# Shaping a nanobody against an NTF2 family protein from Mumia

Our starting design is a nanobody that sits across a patch of helix, strand and loop on its target, a nuclear transport factor 2 (NTF2) family protein from Mumia. Every structure and every change in binding we discuss is computed rather than measured.

The target: MTQSTATSYDTLLSDYLAFWNETDADLRATIAERTFAPGVTYVDPQAEVSGREALSELVGAVHQQLPGARFSPGDLVDGHHDVLRFTWNLGPEGAPDTIVGADVALLTPEGRMSHIVGFIDRAPRA

The starting nanobody: QVQLVETGGGLVQPGGSLRLSCTASGFTIKFLNATWYRQAPGKQRELVAVIRSKDNSTNYTDSVRGRFTISRDNTKNMVYLQMNSLKPEDTAVYYCNVGFQESWGQGTQVTVSS

Predicted complex (target, then binder):
Amino acid sequence: MTQSTATSYDTLLSDYLAFWNETDADLRATIAERTFAPGVTYVDPQAEVSGREALSELVGAVHQQLPGARFSPGDLVDGHHDVLRFTWNLGPEGAPDTIVGADVALLTPEGRMSHIVGFIDRAPRA
Amino acid sequence: QVQLVETGGGLVQPGGSLRLSCTASGFTIKFLNATWYRQAPGKQRELVAVIRSKDNSTNYTDSVRGRFTISRDNTKNMVYLQMNSLKPEDTAVYYCNVGFQESWGQGTQVTVSS
Repeated sequence: MTQSTATSYDTLLSDYLAFWNETDADLRATIAERTFAPGVTYVDPQAEVSGREALSELVGAVHQQLPGARFSPGDLVDGHHDVLRFTWNLGPEGAPDTIVGADVALLTPEGRMSHIVGFIDRAPRA
Repeated sequence: QVQLVETGGGLVQPGGSLRLSCTASGFTIKFLNATWYRQAPGKQRELVAVIRSKDNSTNYTDSVRGRFTISRDNTKNMVYLQMNSLKPEDTAVYYCNVGFQESWGQGTQVTVSS
């Protein structure tokens, strides 16, 4: 584990959120190459996918369902060894924390996310 | 336009069957889990059945296990609920949920009465 430049955790979180916020599939694929292992797995309460392409398609589907919503960092970022956990918000301008969640990511030795497990902590389900 | 539309409800006698459909428009369901919920008058909305996108594995609330079957057709962008051996306590409005849906649709009314 390294702490010298925030390259392990802060940069990864920034790239992860940039990936989730990118609505252009070609630009999103470029972000995916620097962020995820080729065989990345992702699971949350609503979706399970494997591979960079499937994960990018999932992101596209989320933006179709929630047009105008954007991900932003929550209050928690924590890591040790090759494990990173963090919270995030998702919502439109004016209500950025409409959905709140938390992810845990396992990292490769090269610092890319290889396994991501997510939870939804709060969502508007009237 | 992003929509989920539930259809297939109706009036049926106890022991009868109905098949509910949920049609998704404006997004693909391929990578998303799908869930049926129901809400009876004066009660909270409750989970009925879930089907996972990864392997189509299913789970059911105890009161419908063995009687209801959830399924999906990703090429038609649809989710189904086959309801057999219907009982009066199954009377409710049934709602479909797929992915990160923020609001409920109108649902489809199922009424089981003699």

We number residues sequentially along each chain, without an antibody numbering scheme.

In the binder's CDR1, Phe27 rests on target Gln64 and Gln65, Phe31 lies against Val49 and Glu57, and Asn33 hydrogen-bonds to the loop at Pro45 and Gln46. From CDR2, Arg52 forms a salt bridge with target Glu48, which Lys54 also touches. In CDR3, Phe100 meets target Gln46, Val62 and Leu66, while Glu102 leans on Leu66 and Pro124. This design is our first baseline, and each step tests a mutation against the baseline of the moment.

## 1. Phenylalanine 31 to lysine

Binder Phe31 covers target Val49 and Glu57, and we exchange its ring for a flexible, positively charged chain. Predicted binding is reduced. The variant has no reliable placement on the target, so we can only infer that a possible charge pair with Glu57 fails to repay the lost nonpolar contact.

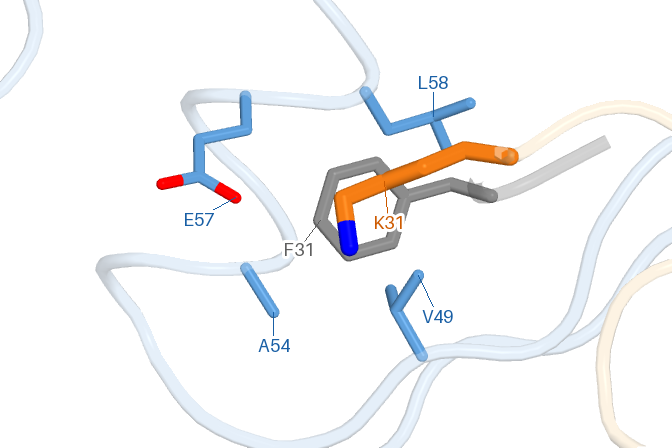
Phenylalanine 31 (gray) to lysine (orange), with target Val49, Ala54, Glu57 and Leu58 in blue. Throughout, dashed lines are the polar contacts of just the one model drawn; the discussion ignores those that don't recur across predictions.

## 2. Glycine 99 to serine

In CDR3, Gly99 just brushes target Gln46 and Gln65, and serine gives it a small polar side chain. The mutation is predicted to be harmful, and the new contacts are uncertain. Perhaps the loop needs glycine's backbone freedom, or has no room here for a side chain.

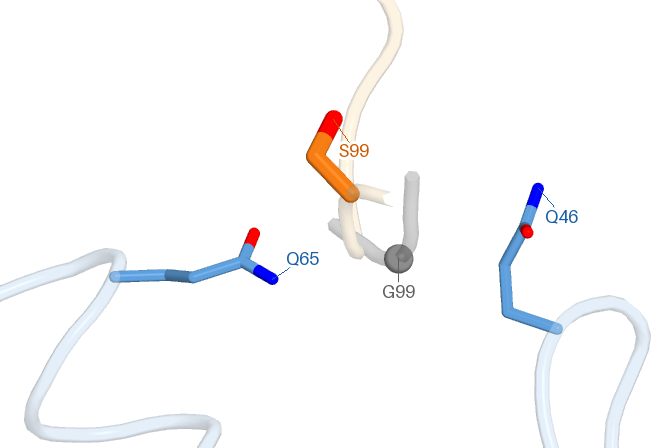
Glycine 99 to serine, beside target Gln46 and Gln65.

## 3. Phenylalanine 100 to glutamate

Next we put an acid in place of binder Phe100, which contacts target Gln46, Val62 and Leu66 and bonds to Gln65 through its backbone. This is expected to reduce affinity. No dependable complex emerges, but burying a charge against valine and leucine is probably costly.

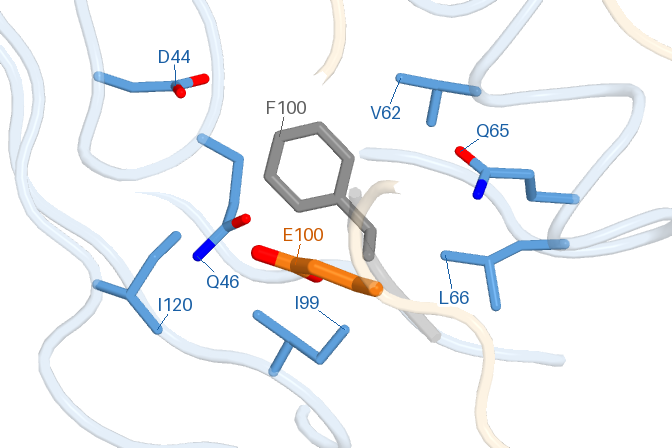
Phenylalanine 100 to glutamate, among target Gln46, Val62, Leu66, Ile99 and Ile120.

## 4. Asparagine 33 to phenylalanine

Binder Asn33 hydrogen-bonds to the backbone of target Pro45 and pairs backbone to backbone with Gln46. Putting phenylalanine here is predicted to diminish binding. The resulting arrangement is unclear, though a large, rigid ring may be hard to fit where two backbones run so close.

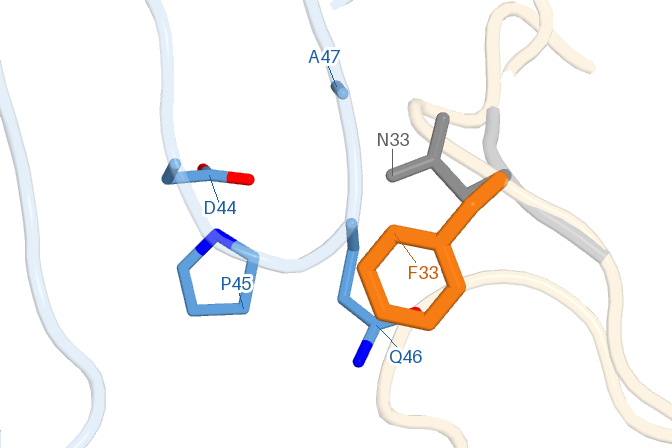
Asparagine 33 to phenylalanine, overlaid on the baseline pose near target Pro45 and Gln46.

## 5. Phenylalanine 27 to leucine

Binder Phe27 lies on the target helix at Gln64 and Gln65. Leucine keeps the position nonpolar while removing the ring. The change is predicted to be damaging, and it leaves no trustworthy pose. A branched side chain may cover these glutamines less well than a flat one.

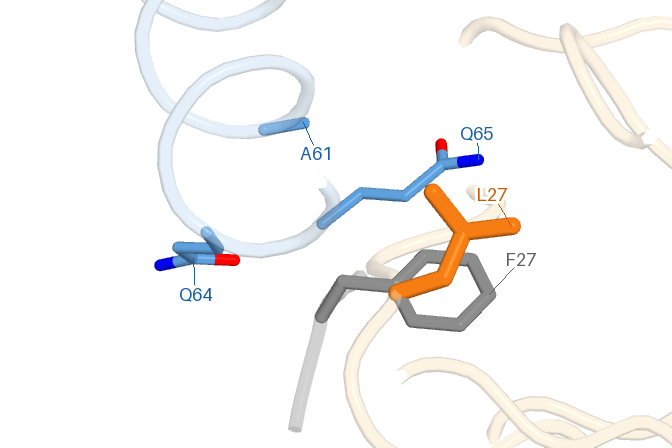
Phenylalanine 27 to leucine, with target Ala61, Gln64 and Gln65.

## 6. Valine 98 to glutamine

Binder Val98 reaches target Gln65 through a backbone hydrogen bond. With the longer, polar glutamine in its place, predicted binding is reduced. The complex is poorly defined, and a backbone contact alone doesn't explain the loss. Valine may help hold CDR3 in shape.

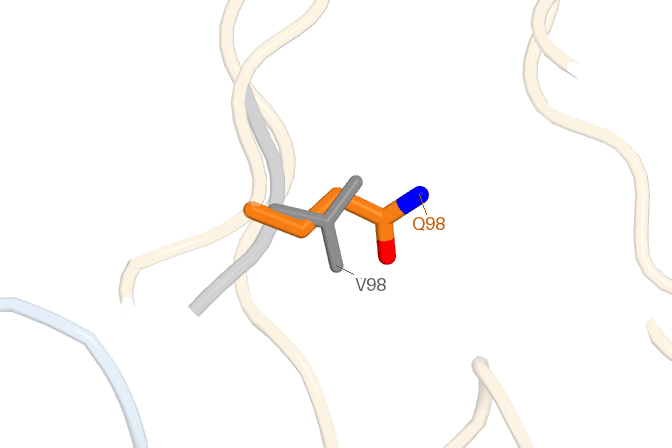
Valine 98 to glutamine, overlaid on the baseline pose, with no target residue close enough to draw.

## 7. Phenylalanine 100 to histidine

We return to binder Phe100, against target Gln46, Val62 and Leu66, and try a smaller, polar ring. Histidine is predicted to be harmful. We have no firm contacts to inspect, but taken with glutamate, it suggests that this site favors a large nonpolar side chain.

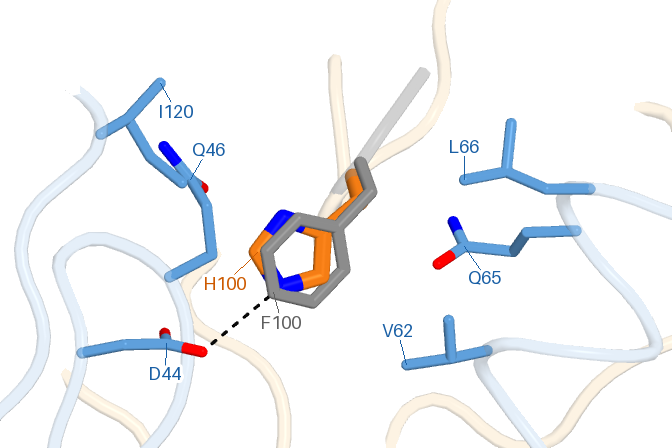
Phenylalanine 100 to histidine, among target Gln46, Val62, Leu66 and Ile120.

## 8. Phenylalanine 27 to histidine

Now the same exchange goes to binder Phe27, over target Gln64 and Gln65. It is expected to reduce affinity, and the binder's position becomes doubtful. Flatness alone seems insufficient, so the ring's size or nonpolar character probably matters too.

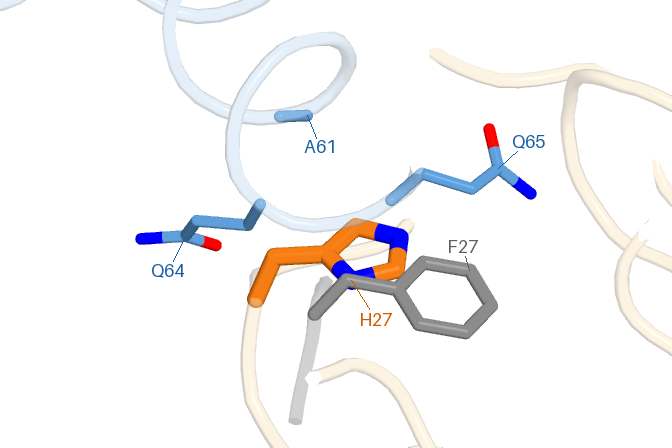
Phenylalanine 27 to histidine, beside target Ala61, Gln64 and Gln65.

## 9. Serine 53 to tyrosine

Ser53, in CDR2, only grazes target Ala47 and Glu48, and tyrosine is a much larger replacement. The mutation is predicted to diminish binding. Without a convincing pose, we can only suggest that the bulk disturbs its neighbors, Arg52 and Lys54, where they meet target Glu48.

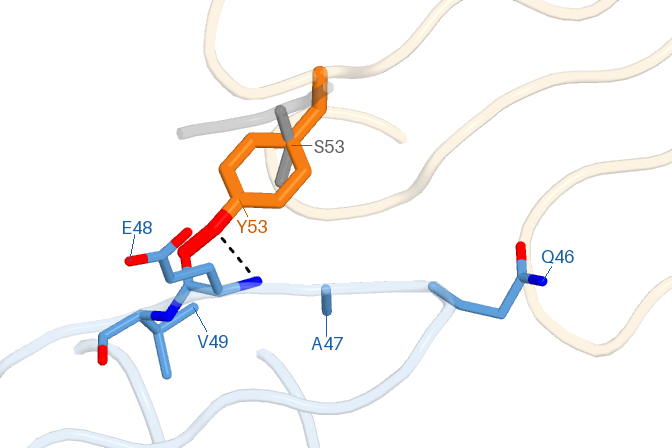
Serine 53 to tyrosine, near target Gln46, Ala47, Glu48 and Val49.

## 10. Valine 98 to glycine

Here we remove the side chain of binder Val98, whose backbone bonds to target Gln65. This is predicted to be damaging, with no clear docking arrangement. Since glycine and glutamine could both make that backbone bond, valine's branched, nonpolar shape likely supports the loop itself.

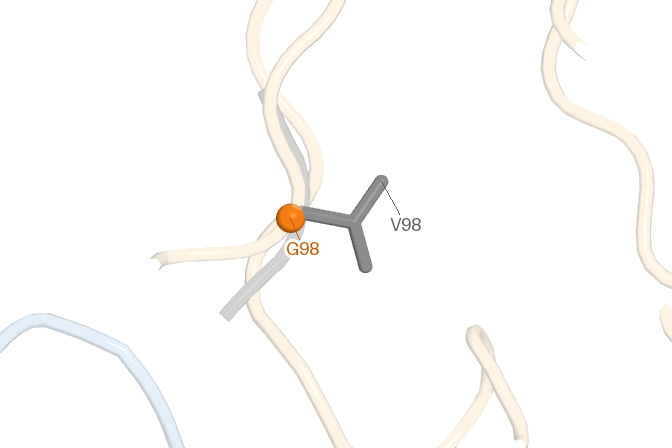
Valine 98 to glycine, overlaid on the baseline pose, with no target residue near enough to show.

## 11. Phenylalanine 27 to glutamine

Binder Phe27 faces target Gln64 and Gln65, and this step gives it a matching amide side chain. Predicted binding is reduced, so the starting design remains the baseline. The new contacts are unresolved, but any hydrogen bonds would compete with water and may be worth less than the ring's packing.

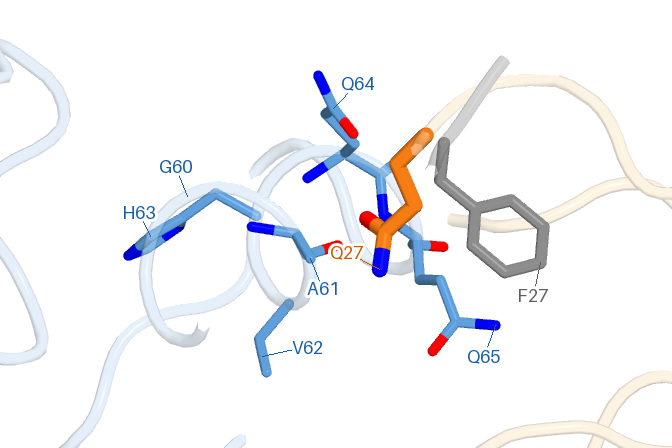
Phenylalanine 27 to glutamine, overlaid on the baseline pose along target Gly60 to Gln65.

## 12. Leucine 32 to phenylalanine

Leu32, in CDR1, makes only glancing contact with target Gln46, Ala47, Leu58 and Gln65. Enlarging it to phenylalanine is predicted to boost binding, and this variant becomes the baseline. The ring settles against target Leu58, Ala61, Val62 and Gln65. It probably fills space that leucine leaves open, covering a largely nonpolar face of the helix.

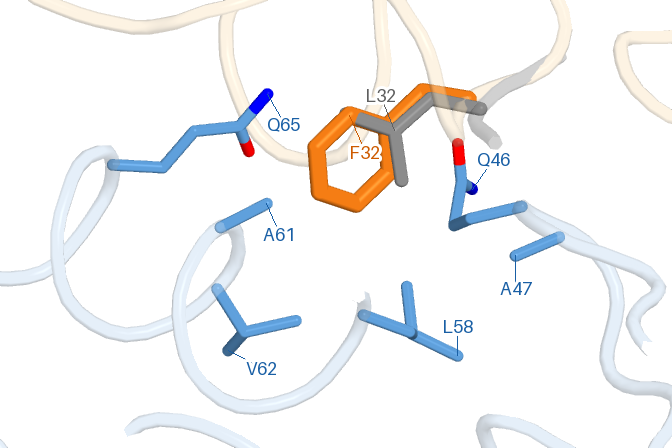
Leucine 32 to phenylalanine, with target Leu58, Ala61, Val62 and Gln65.

## 13. Glycine 26 to serine

Binder Gly26 is at the fringe of target Gln64. With serine here, predicted binding is improved, and we carry the mutation forward alongside Phe32. Serine itself still hardly reaches Gln64. Elsewhere, binder Asn97 gains a hydrogen bond to target Arg125, while binder Val2 loses contact with Gln65. The local contacts don't explain the gain, though a small shift in how the binder sits might.

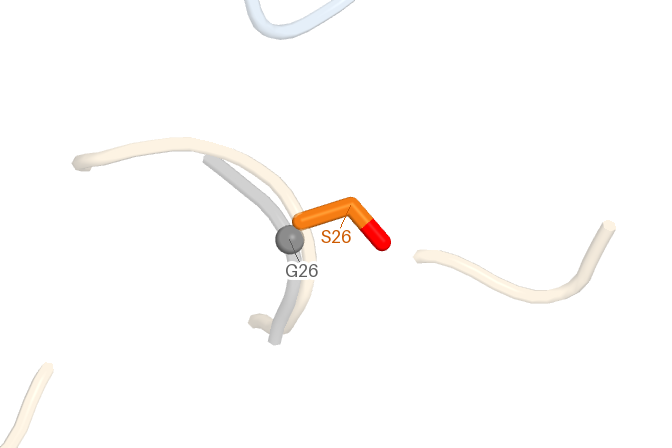
Glycine 26 to serine, with no target residue close enough to draw.

## 14. Phenylalanine 27 to tyrosine

This step adds a hydroxyl to binder Phe27, which still rests on target Gln64 and Gln65. Predicted binding is greatly reduced, and the baseline keeps phenylalanine. Tyrosine touches the same glutamines, and binder Phe31 even gains contact with target Ala61, so the contacts don't account for the drop. One possibility is that the hydroxyl sheds water without finding a partner.

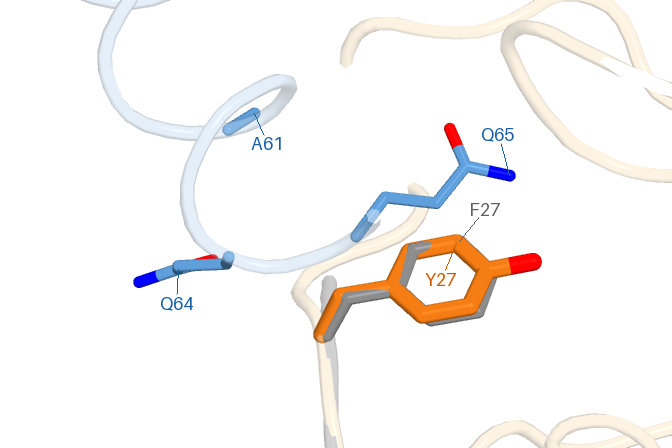
Phenylalanine 27 to tyrosine, against target Ala61, Gln64 and Gln65.

## 15. Glutamate 102 to leucine

In the current baseline, binder Glu102 only skims target Pro124 and Arg125. Replacing the acid with leucine is expected to enhance affinity, and the mutation joins the baseline. Leu102 nestles against target Leu66, Ile99 and Pro124. Despite the nearby arginine, this patch is mostly nonpolar, which likely suits leucine better than a charged side chain.

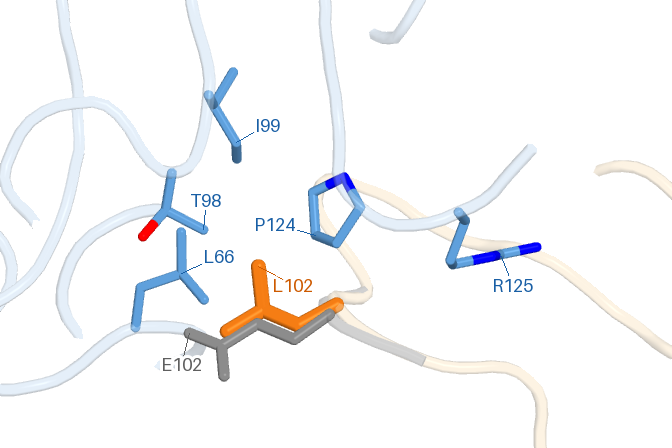
Glutamate 102 to leucine, among target Leu66, Thr98, Ile99, Pro124 and Arg125.

## 16. Asparagine 33 to leucine

Binder Asn33, bonded to the target backbone at Pro45 and Gln46, becomes a nonpolar residue of similar size. Predicted binding is essentially unchanged, and the baseline retains asparagine. Leucine preserves the backbone pairing and packing with Gln46 but loses the bond to Pro45. The baseline's salt bridge from binder Lys54 to target Glu48 also goes. Set beside phenylalanine, this suggests that size matters more here than the side chain's hydrogen bond.

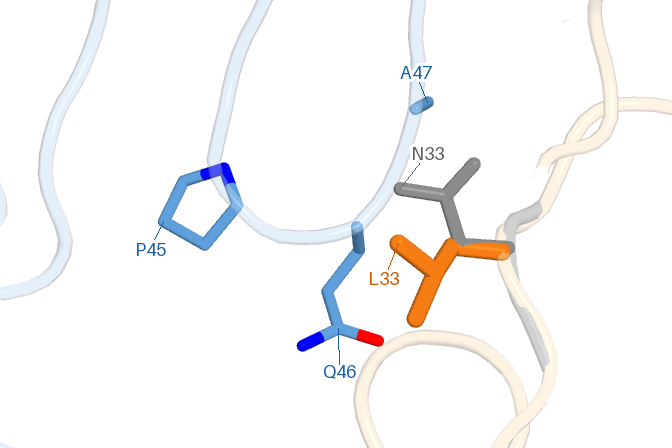
Asparagine 33 to leucine, beside target Pro45, Gln46 and Ala47.

## What this target wants from a binder

The best design combines leucine 32 to phenylalanine, glycine 26 to serine and glutamate 102 to leucine. Its predicted binding is greatly improved over the start, although confidence in the modelled interface is moderate.

Its sequence: QVQLVETGGGLVQPGGSLRLSCTASSFTIKFFNATWYRQAPGKQRELVAVIRSKDNSTNYTDSVRGRFTISRDNTKNMVYLQMNSLKPEDTAVYYCNVGFQLSWGQGTQVTVSS

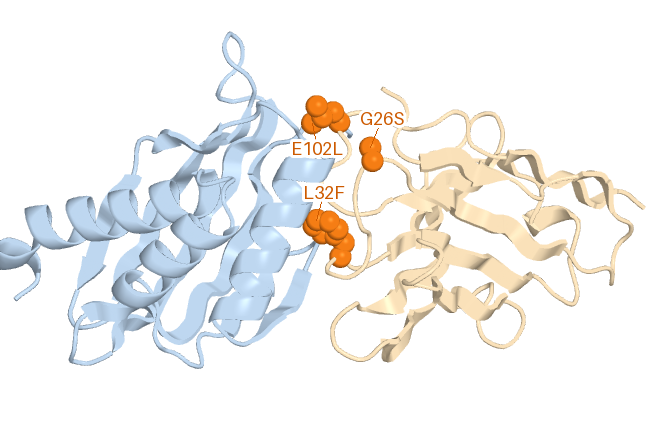
The final complex, with the target pale blue, the binder pale orange and the mutated side chains as orange spheres.

The predictions favor nonpolar coverage of the target helix and the surface beside it. That means phenylalanine at binder position 32, against target Leu58, Ala61 and Val62; phenylalanine at 100, against Val62, Leu66, Ile99 and Ile120; and leucine at 102, against Leu66, Ile99 and Pro124. At binder position 27 they prefer phenylalanine to every replacement tried, even tyrosine, and at 31 they prefer it to lysine.

Polar contacts surround this core. The binder's backbone bonds to target Gln46, Gln64 and Gln65, its Arg52 and Lys54 pair with Glu48, and its Asn97 and Gln101 bond to Arg125, though no step tests those side chains directly. For the supporting positions, the predictions favor serine at 26, a medium-sized residue at 33, valine at 98 and glycine at 99. They disfavor trading the interface phenylalanines for polar or charged residues, and adding bulky rings at 33 or 53.